Shaping a minibinder for a Micrococcus luteus sensor histidine kinase

A phenylalanine at the end of a helix stands out on this sensor histidine kinase from Micrococcus luteus, offering a greasy ring at a site rich in arginines and glutamates. Here a 94-residue helical minibinder is varied against that site, with each mutant built from the best design so far and compared with it. All structures are modeled, and the effects on binding are estimates that no experiment has tested.

The target sequence, possibly a single domain of the kinase: MDLPARLDEFEARLHAAGFAVERSLTELEELPRSLELTVLRVVQESVTNILKHAPRRGTVRLTSELEGADRLVLCIASPMDEGEPRRDRVVVAMASGFGLAGMRERVAVFGGTLMAGPLGGCWVVRAELPLR

The starting binder: SRLLEEIKRESEELIEEIKRRMKTATPDQRLYLEMLEIDAELIIKIIEEGAPKSSIGIMIDFLEESSKEISDDPKFREVFERIKRLRELFERLQ

Co-folded model of the target and the binder:
């Protein structure tokens, strides 16, 4: 599987569903294959969850960058309805649709960490993967 | 170990079977087959990199969970049987 091509496909799916997509993806070239596969699974799970549960308007942001000298930080932020009394339902749906415990364990196999939850009016998945 | 090499070989065979089934998969089935393929390759990398053996069990858990989504289609019977074989080999490793 080719990481750039798969990311393009995920973006196309999001666009077809009505989301705007902003990408700032750096440091994904020349990853060890195990980390490349891990990135693919985190993004795939996040995009699938967004397509099932997120409001079909607004912007999905995909970012990756190096933190310090030795960690890749991957972040997927998706829209939530702000200011509505029912935003808690979206949070519950996103949490129940995202296999957080399983994804956390998958990331941990290679020494990484993952969190997912509401932050700043978005649902955020953040993975930190050590580069070795 | 001989069991680790057998697990690695079985993971390679699973990947090849998934690639064969991908050719006739529906878009929804393709999603799950891609999940299975990634996790099977991760088993191989765990073994090659010398990661803890318990990590193999974690990947097999994921294979089993994802395969439920396609387990009712008989064209994927061989995929499911190979995942079961991986579980059996892993239990012998413990």
């Amino acid at each position: 599987m080719d990481l750039p091509a798969r990311l393009d496909e995920f973006e196309a799916r999001l666009h077809a569903a009505g989301f705007a997509v902003e990408r700032s993806l750096t440091e994904l070239e020349e990853l060890p294959r195990s980390l490349e596969l891990t990135v693919l699974r985190v993004v795939q799970e996040s995009v699938t969850n967004i397509l099932k549960h997120a409001p079909r308007r607004g912007t999905v942001r995909l970012t990756s960058e190096l933190e310090g000298a030795d960690r890749l930080v991957l972040c997927i932020a998706s829209p939530m309805d702000e200011g509505e009394p029912r935003r808690d339902r979206v949070v519950v749906a996103m949490a129940s649709g995202f296999g957080l415990a399983g994804m956390r364990e998958r990331v941990a196999v290679f020494g990484g960490t993952l969190m997912a939850g509401p932050l700043g009016g978005c649902w955020v998945v953040r993975a930190e993967l050590p580069l070795r | 170990s001989r069991l680790l090499e057998e697990i690695k070989r079985e993971s390679e065979e699973l990947i090849e079977e998934i690639k064969r089934r991908m050719k006739t998969a529906t878009p929804d089935q393709r999603l799950y087959l891609e999940m299975l393929e990634i996790d099977a390759e991760l088993i191989i990398k765990i073994i090659e990199e010398g990661a803890p053996k318990s990590s193999i069990g974690i990947m097999i858990d994921f294979l089993e969970e994802s395969s439920k989504e396609i387990s009712d289609d008989p064209k994927f019977r061989e995929v499911f049987e190979r995942i079961k074989r991986l579980r059996e080999l892993f239990e012998r490793l413990q």

The binder's second helix makes most of the initial contact. Its E34, D39 and E41 form salt bridges with target arginines, while I38, L42 and I46 lay a hydrophobic stripe across target residues including L37 and the phenylalanine, F110. The third helix rests against the target's G102, R106 and V109.

The first mutant, L31F with I46A, leaves predicted binding about the same. Both substitutions sit on the second helix. Where leucine only grazes the target's R13 and Q44, phenylalanine settles against both and reaches F10, but alanine gives up most of the contact with target V109 and F110. A gain may be offsetting a loss, and neither substitution is kept.

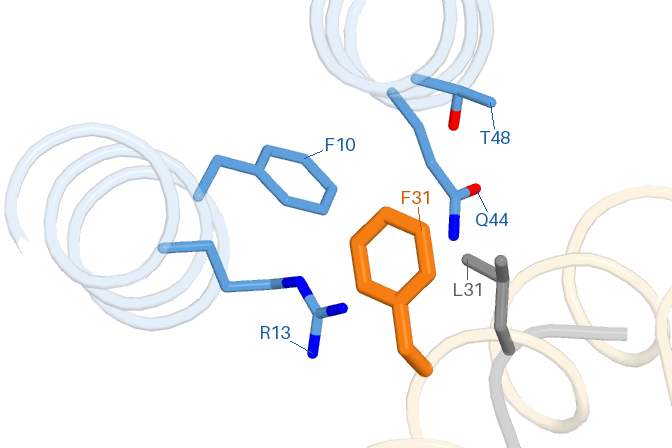
L31F near target F10, R13, Q44 and T48, with the old side chain gray, the new one orange and target residues blue. Dashes in these pictures mark polar contacts in a single prediction; a bond that most other predictions lack is treated as absent in the text.

Combining D39R, E41L and I58T is expected to reduce affinity sharply. The mutant cannot be placed reliably, so only the old contacts offer clues. Binder D39 pairs with target R41 and R106, and binder E41 with target R33, while I58 on the third helix hardly engages. Removing both acids and pointing an arginine at other arginines probably spoils the charge match.

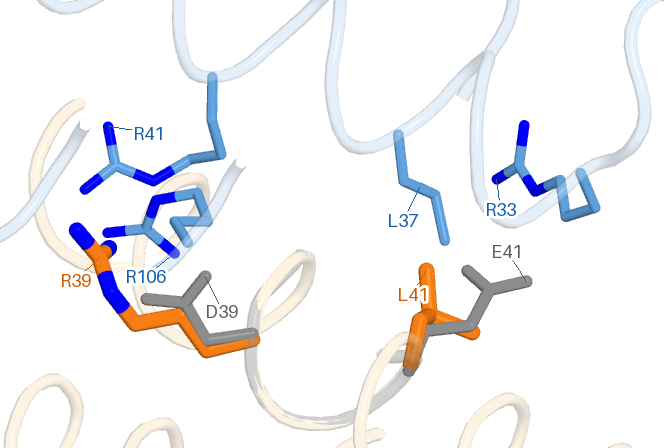
D39R and E41L laid onto the earlier design's pose, with target R33, L37, R41 and R106.

With L31K, I38E and F62N, the design is a far poorer predicted binder, again with an uncertain placement. Binder I38 normally lies against target M1, L37 and R41, and binder F62 against target G102 and R106. Polar replacements plausibly undo that packing, though no single substitution can be blamed.

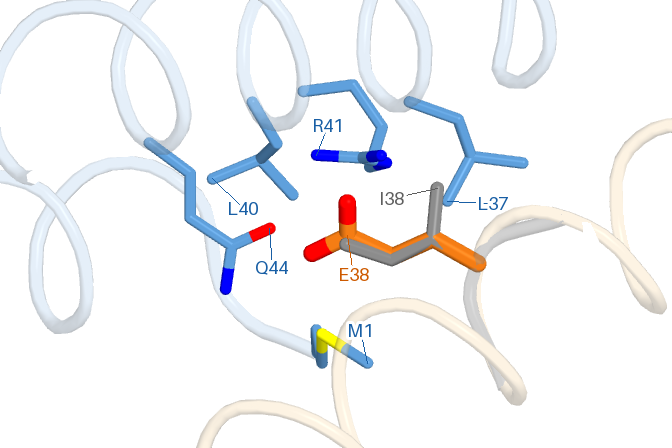
I38E laid onto the earlier design's pose, with target M1, L37, L40, R41 and Q44.

M35Y, I38D and F62D together are predicted to diminish binding. No dependable arrangement emerges to show whether tyrosine keeps methionine's contacts with target R41 and Q44. The short, charged aspartates seem poor stand-ins for two hydrophobic side chains, even near arginines, whose long stems also offer nonpolar surface.

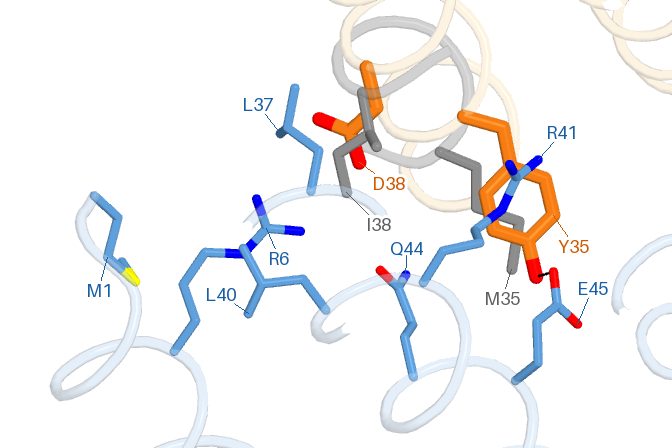
M35Y and I38D with target M1, R6, L37, L40, R41, Q44 and E45.

The pair A51F and F80L is expected to enhance affinity. In the loop after the second helix, alanine makes no steady contact, whereas phenylalanine reaches the target's F110. Position 80, on the fourth helix, stays clear of the target either way. Packing between the two rings is the likelier explanation, although the substitutions are not tested separately. Both are carried forward.

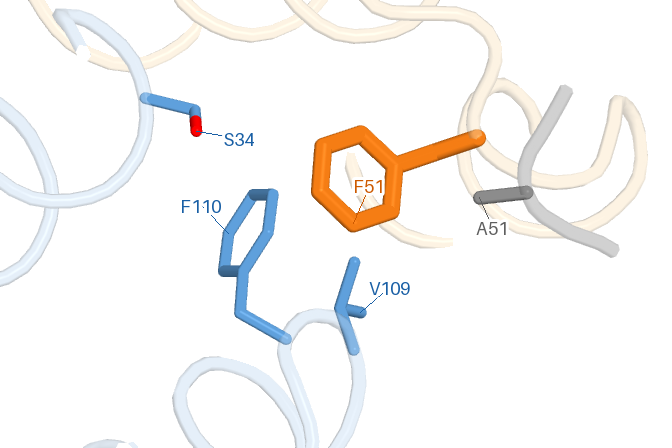
A51F with target S34, V109 and F110.

M35Y alone makes little difference to predicted binding. Tyrosine preserves methionine's contact with target R41, also leans on Q44 and forms a hydrogen bond to target E45. The extra contacts bring no clear benefit, so methionine stays.

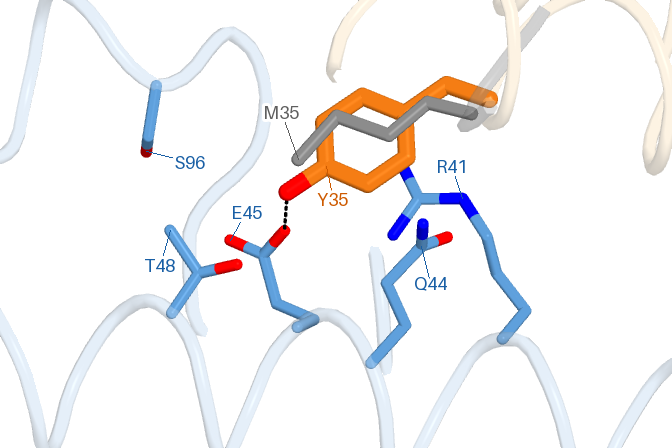
M35Y with target R41, Q44, E45, T48 and S96.

A mutant carrying I38D and F51K is a poorer predicted binder, and it sits differently on the target. Aspartate loses isoleucine's hold on target M1, L37, L40 and R41. Lysine trades the packing against target F110 for hydrogen bonds to T113 and the backbone of G112. These polar links apparently cannot replace the two hydrophobic contact points.

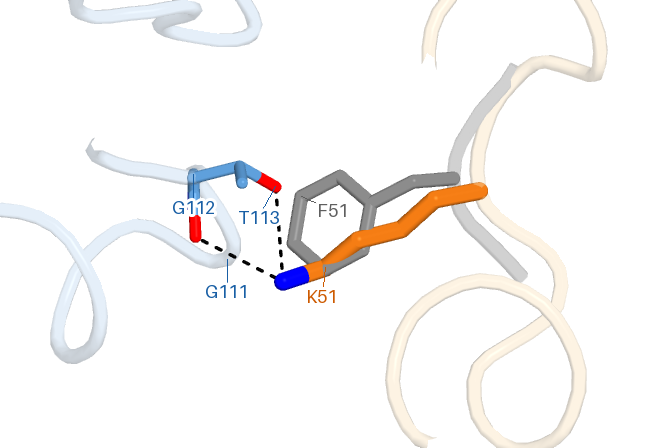
F51K with target G111, G112 and T113, the old binder laid onto the new pose.

On its own, E41L is expected to reduce affinity. Leucine still touches the target's L37 but cannot form glutamate's salt bridge with R33, which suggests that the negative charge is useful in this setting.

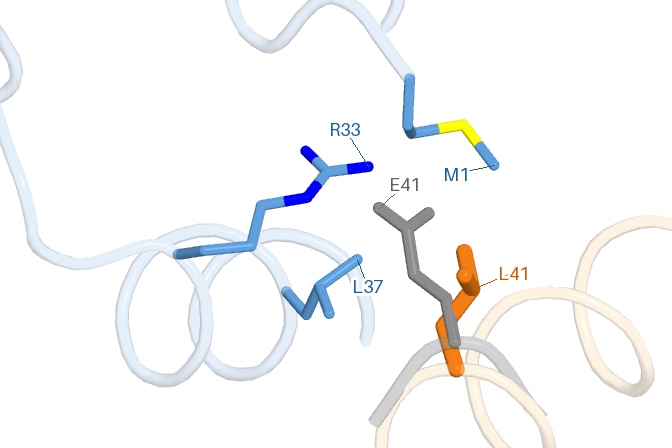
E41L with target M1, R33 and L37.

Y32H plus E49R is predicted to diminish binding greatly. Both lie on the second helix, where Y32 has only a glancing contact with target K52 to lose. Binder E49, however, hydrogen bonds to the side chain and backbone of target S34. Neither replacement makes steady contact, and a likely problem is that arginine cannot accept hydrogen bonds as glutamate does.

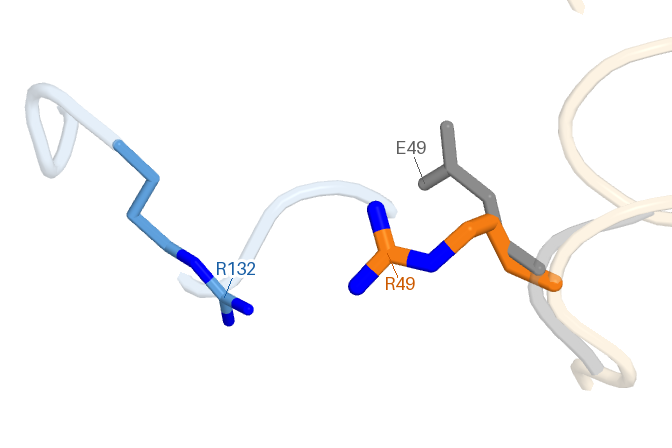
E49R with target R132, the old binder laid onto the new pose.

Introducing L31Q, E37R and I38D gives a much poorer predicted binder, with no trustworthy placement. Beforehand, binder L31 only brushes the target, E37 rests on target M1, and I38 fills the patch around target L37 and L40. Every mutant with an acid at position 38 fares badly, which points toward that substitution, though it always comes with others.

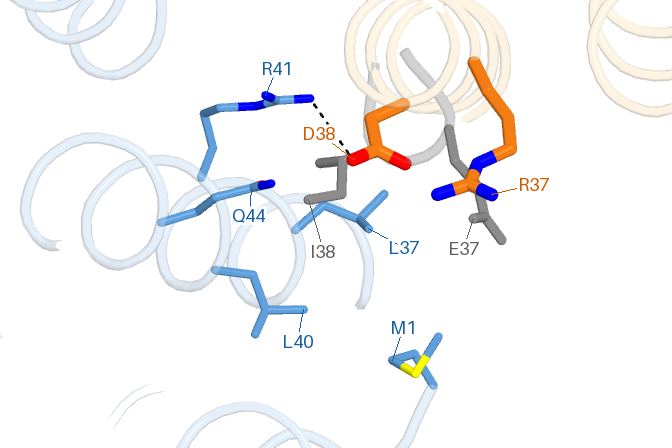
I38D and E37R with target M1, L37, L40, R41 and Q44.

M35D with E37Y is expected to reduce affinity. Aspartate keeps the contact with target R41, adding a salt bridge to it and a hydrogen bond to Q44, while tyrosine rests on target M1 as glutamate does. These contacts do not explain the decline.

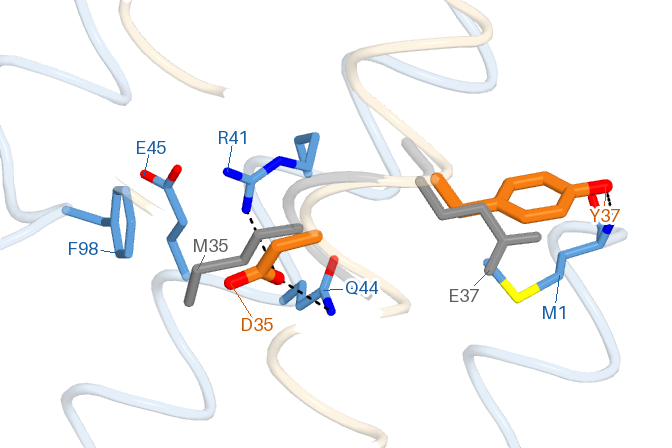
M35D and E37Y with target M1, R41, Q44, E45 and F98.

I43V, which trims one carbon from a side chain on the second helix, is predicted to boost binding. Neither residue makes steady contact with the target, so the interface offers no explanation, although a shift in the binder's own packing is possible. Valine joins the best design so far.

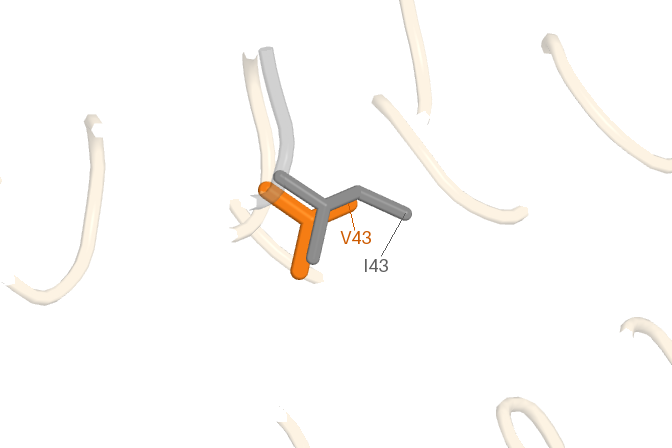
I43V, with no target residue close enough to draw.

Together, M35Y, E41L and K45A make a better predicted binder, and all three are kept. Tyrosine retains the contacts with target R41 and Q44, reaches F98 and hydrogen bonds to target E45. Leucine stays on target L37 without the salt bridge to R33, and alanine, like the lysine before it, lies against target R33 and S34. Nearby, binder E49 gains a hydrogen bond to the backbone of target R33.

Context seems to matter, since in an earlier design M35Y alone is neutral and E41L alone is harmful. Binder positions 41 and 45 are one helical turn apart, so removing only the glutamate may leave an unbalanced lysine beside the target's R33, a repulsion that removing both would avoid. This remains an inference, because K45A is never tried alone.

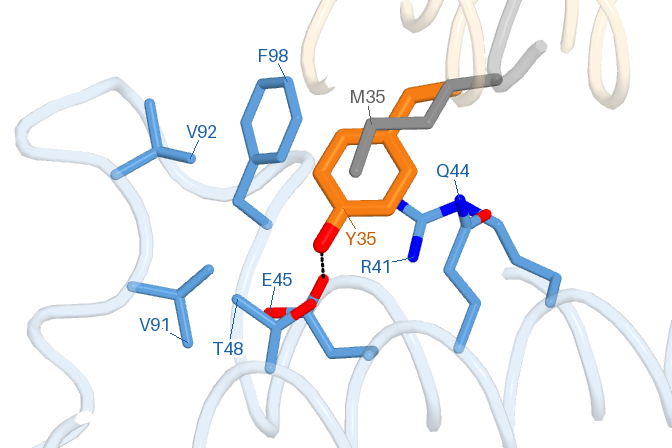
M35Y with target R41, Q44, E45, T48, V91, V92 and F98.

Predicted affinity holds steady with K53P, at the start of the third helix. Neither lysine nor proline has a lasting contact with the target, and the substitution is set aside.

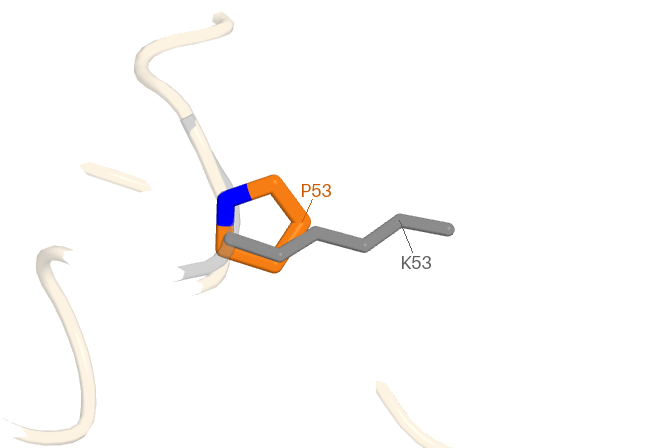
K53P, with no target residue near enough to show.

L3I and E13R leave expected binding essentially unchanged. Both positions are on the first helix and make no steady target contact before or after, and neither substitution is adopted.

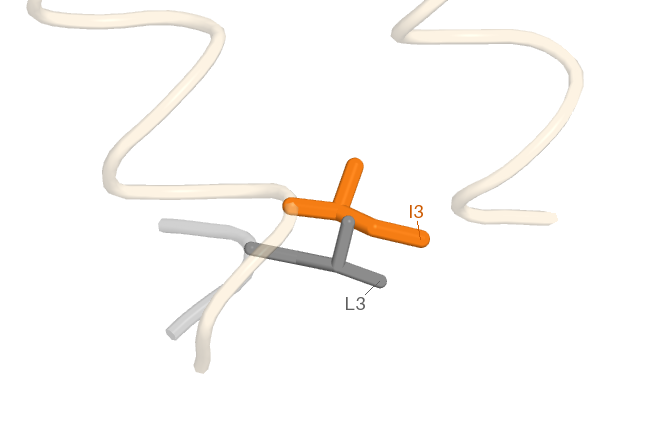
L3I, with no target residue within drawing range.

S55A, on the third helix, yields an equally good predicted binder. Serine and alanine both just skim the target's V109, suggesting that the hydroxyl contributes little. Serine remains.

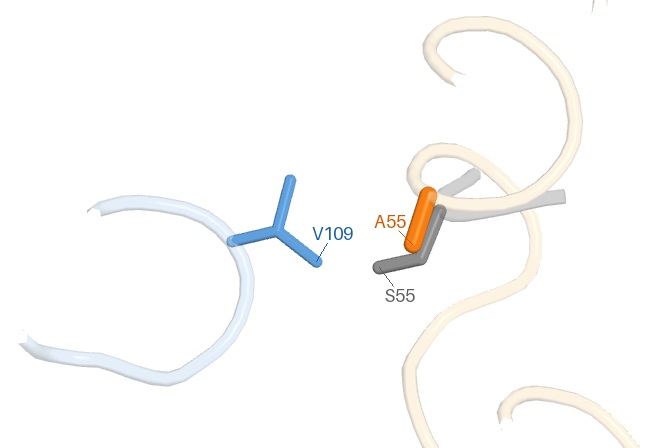
S55A with target V109.

Pairing Y32E with E49D is expected to reduce affinity substantially. Position 32 has no steady contact in either form. Aspartate at 49 still hydrogen bonds to target S34, but loses glutamate's packing against it and the bond to the backbone of target R33. Being one carbon shorter may leave it unable to fit as well, although the new charge at 32 could also contribute.

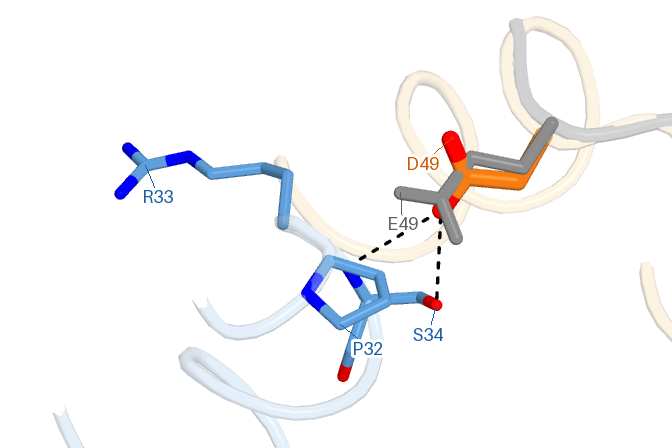
E49D with target P32, R33 and S34.

The best design overall carries M35Y, E41L, I43V, K45A, A51F and F80L, and is a far better predicted binder than the starting one, with a confidently modeled interface.

Its sequence: SRLLEEIKRESEELIEEIKRRMKTATPDQRLYLEYLEIDALLVIAIIEEGFPKSSIGIMIDFLEESSKEISDDPKFREVLERIKRLRELFERLQ

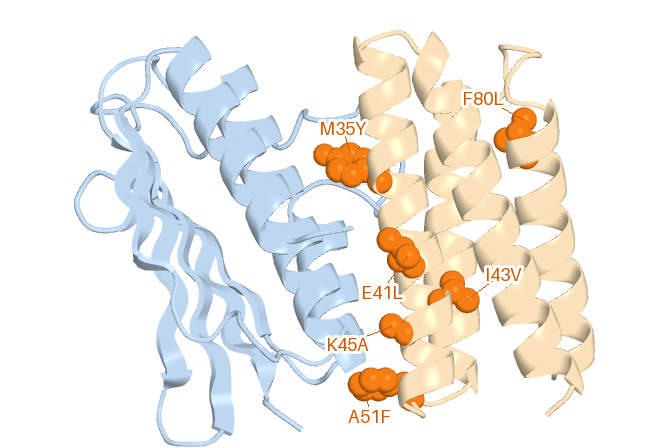
The final complex, with the target pale blue, the binder pale orange and side chains that differ from the start as orange spheres.

For this target, the predictions favor a hydrophobic stripe flanked by well-placed acids. The stripe calls for aliphatic side chains at binder positions 38, 42 and 46, running from target L40 and R41 past L37 to F110. Aromatic rings extend it, with binder F51 against target F110 and binder F62 against target E105 and R106. Among the binder's acids, E34 pairs with target R6, D39 pairs with target R106, and a full-length glutamate at 49 reaches target S34 and the backbone of R33.

The predictions also favor binder Y35, L41 and A45 as a set, along with valine at 43, away from the interface. They argue against removing the acid at binder position 41 by itself. On the evidence of combined substitutions, they also discourage charged or polar residues at 38, 51 and 62, an arginine at 39, and either shortening the glutamate at 49 or reversing its charge.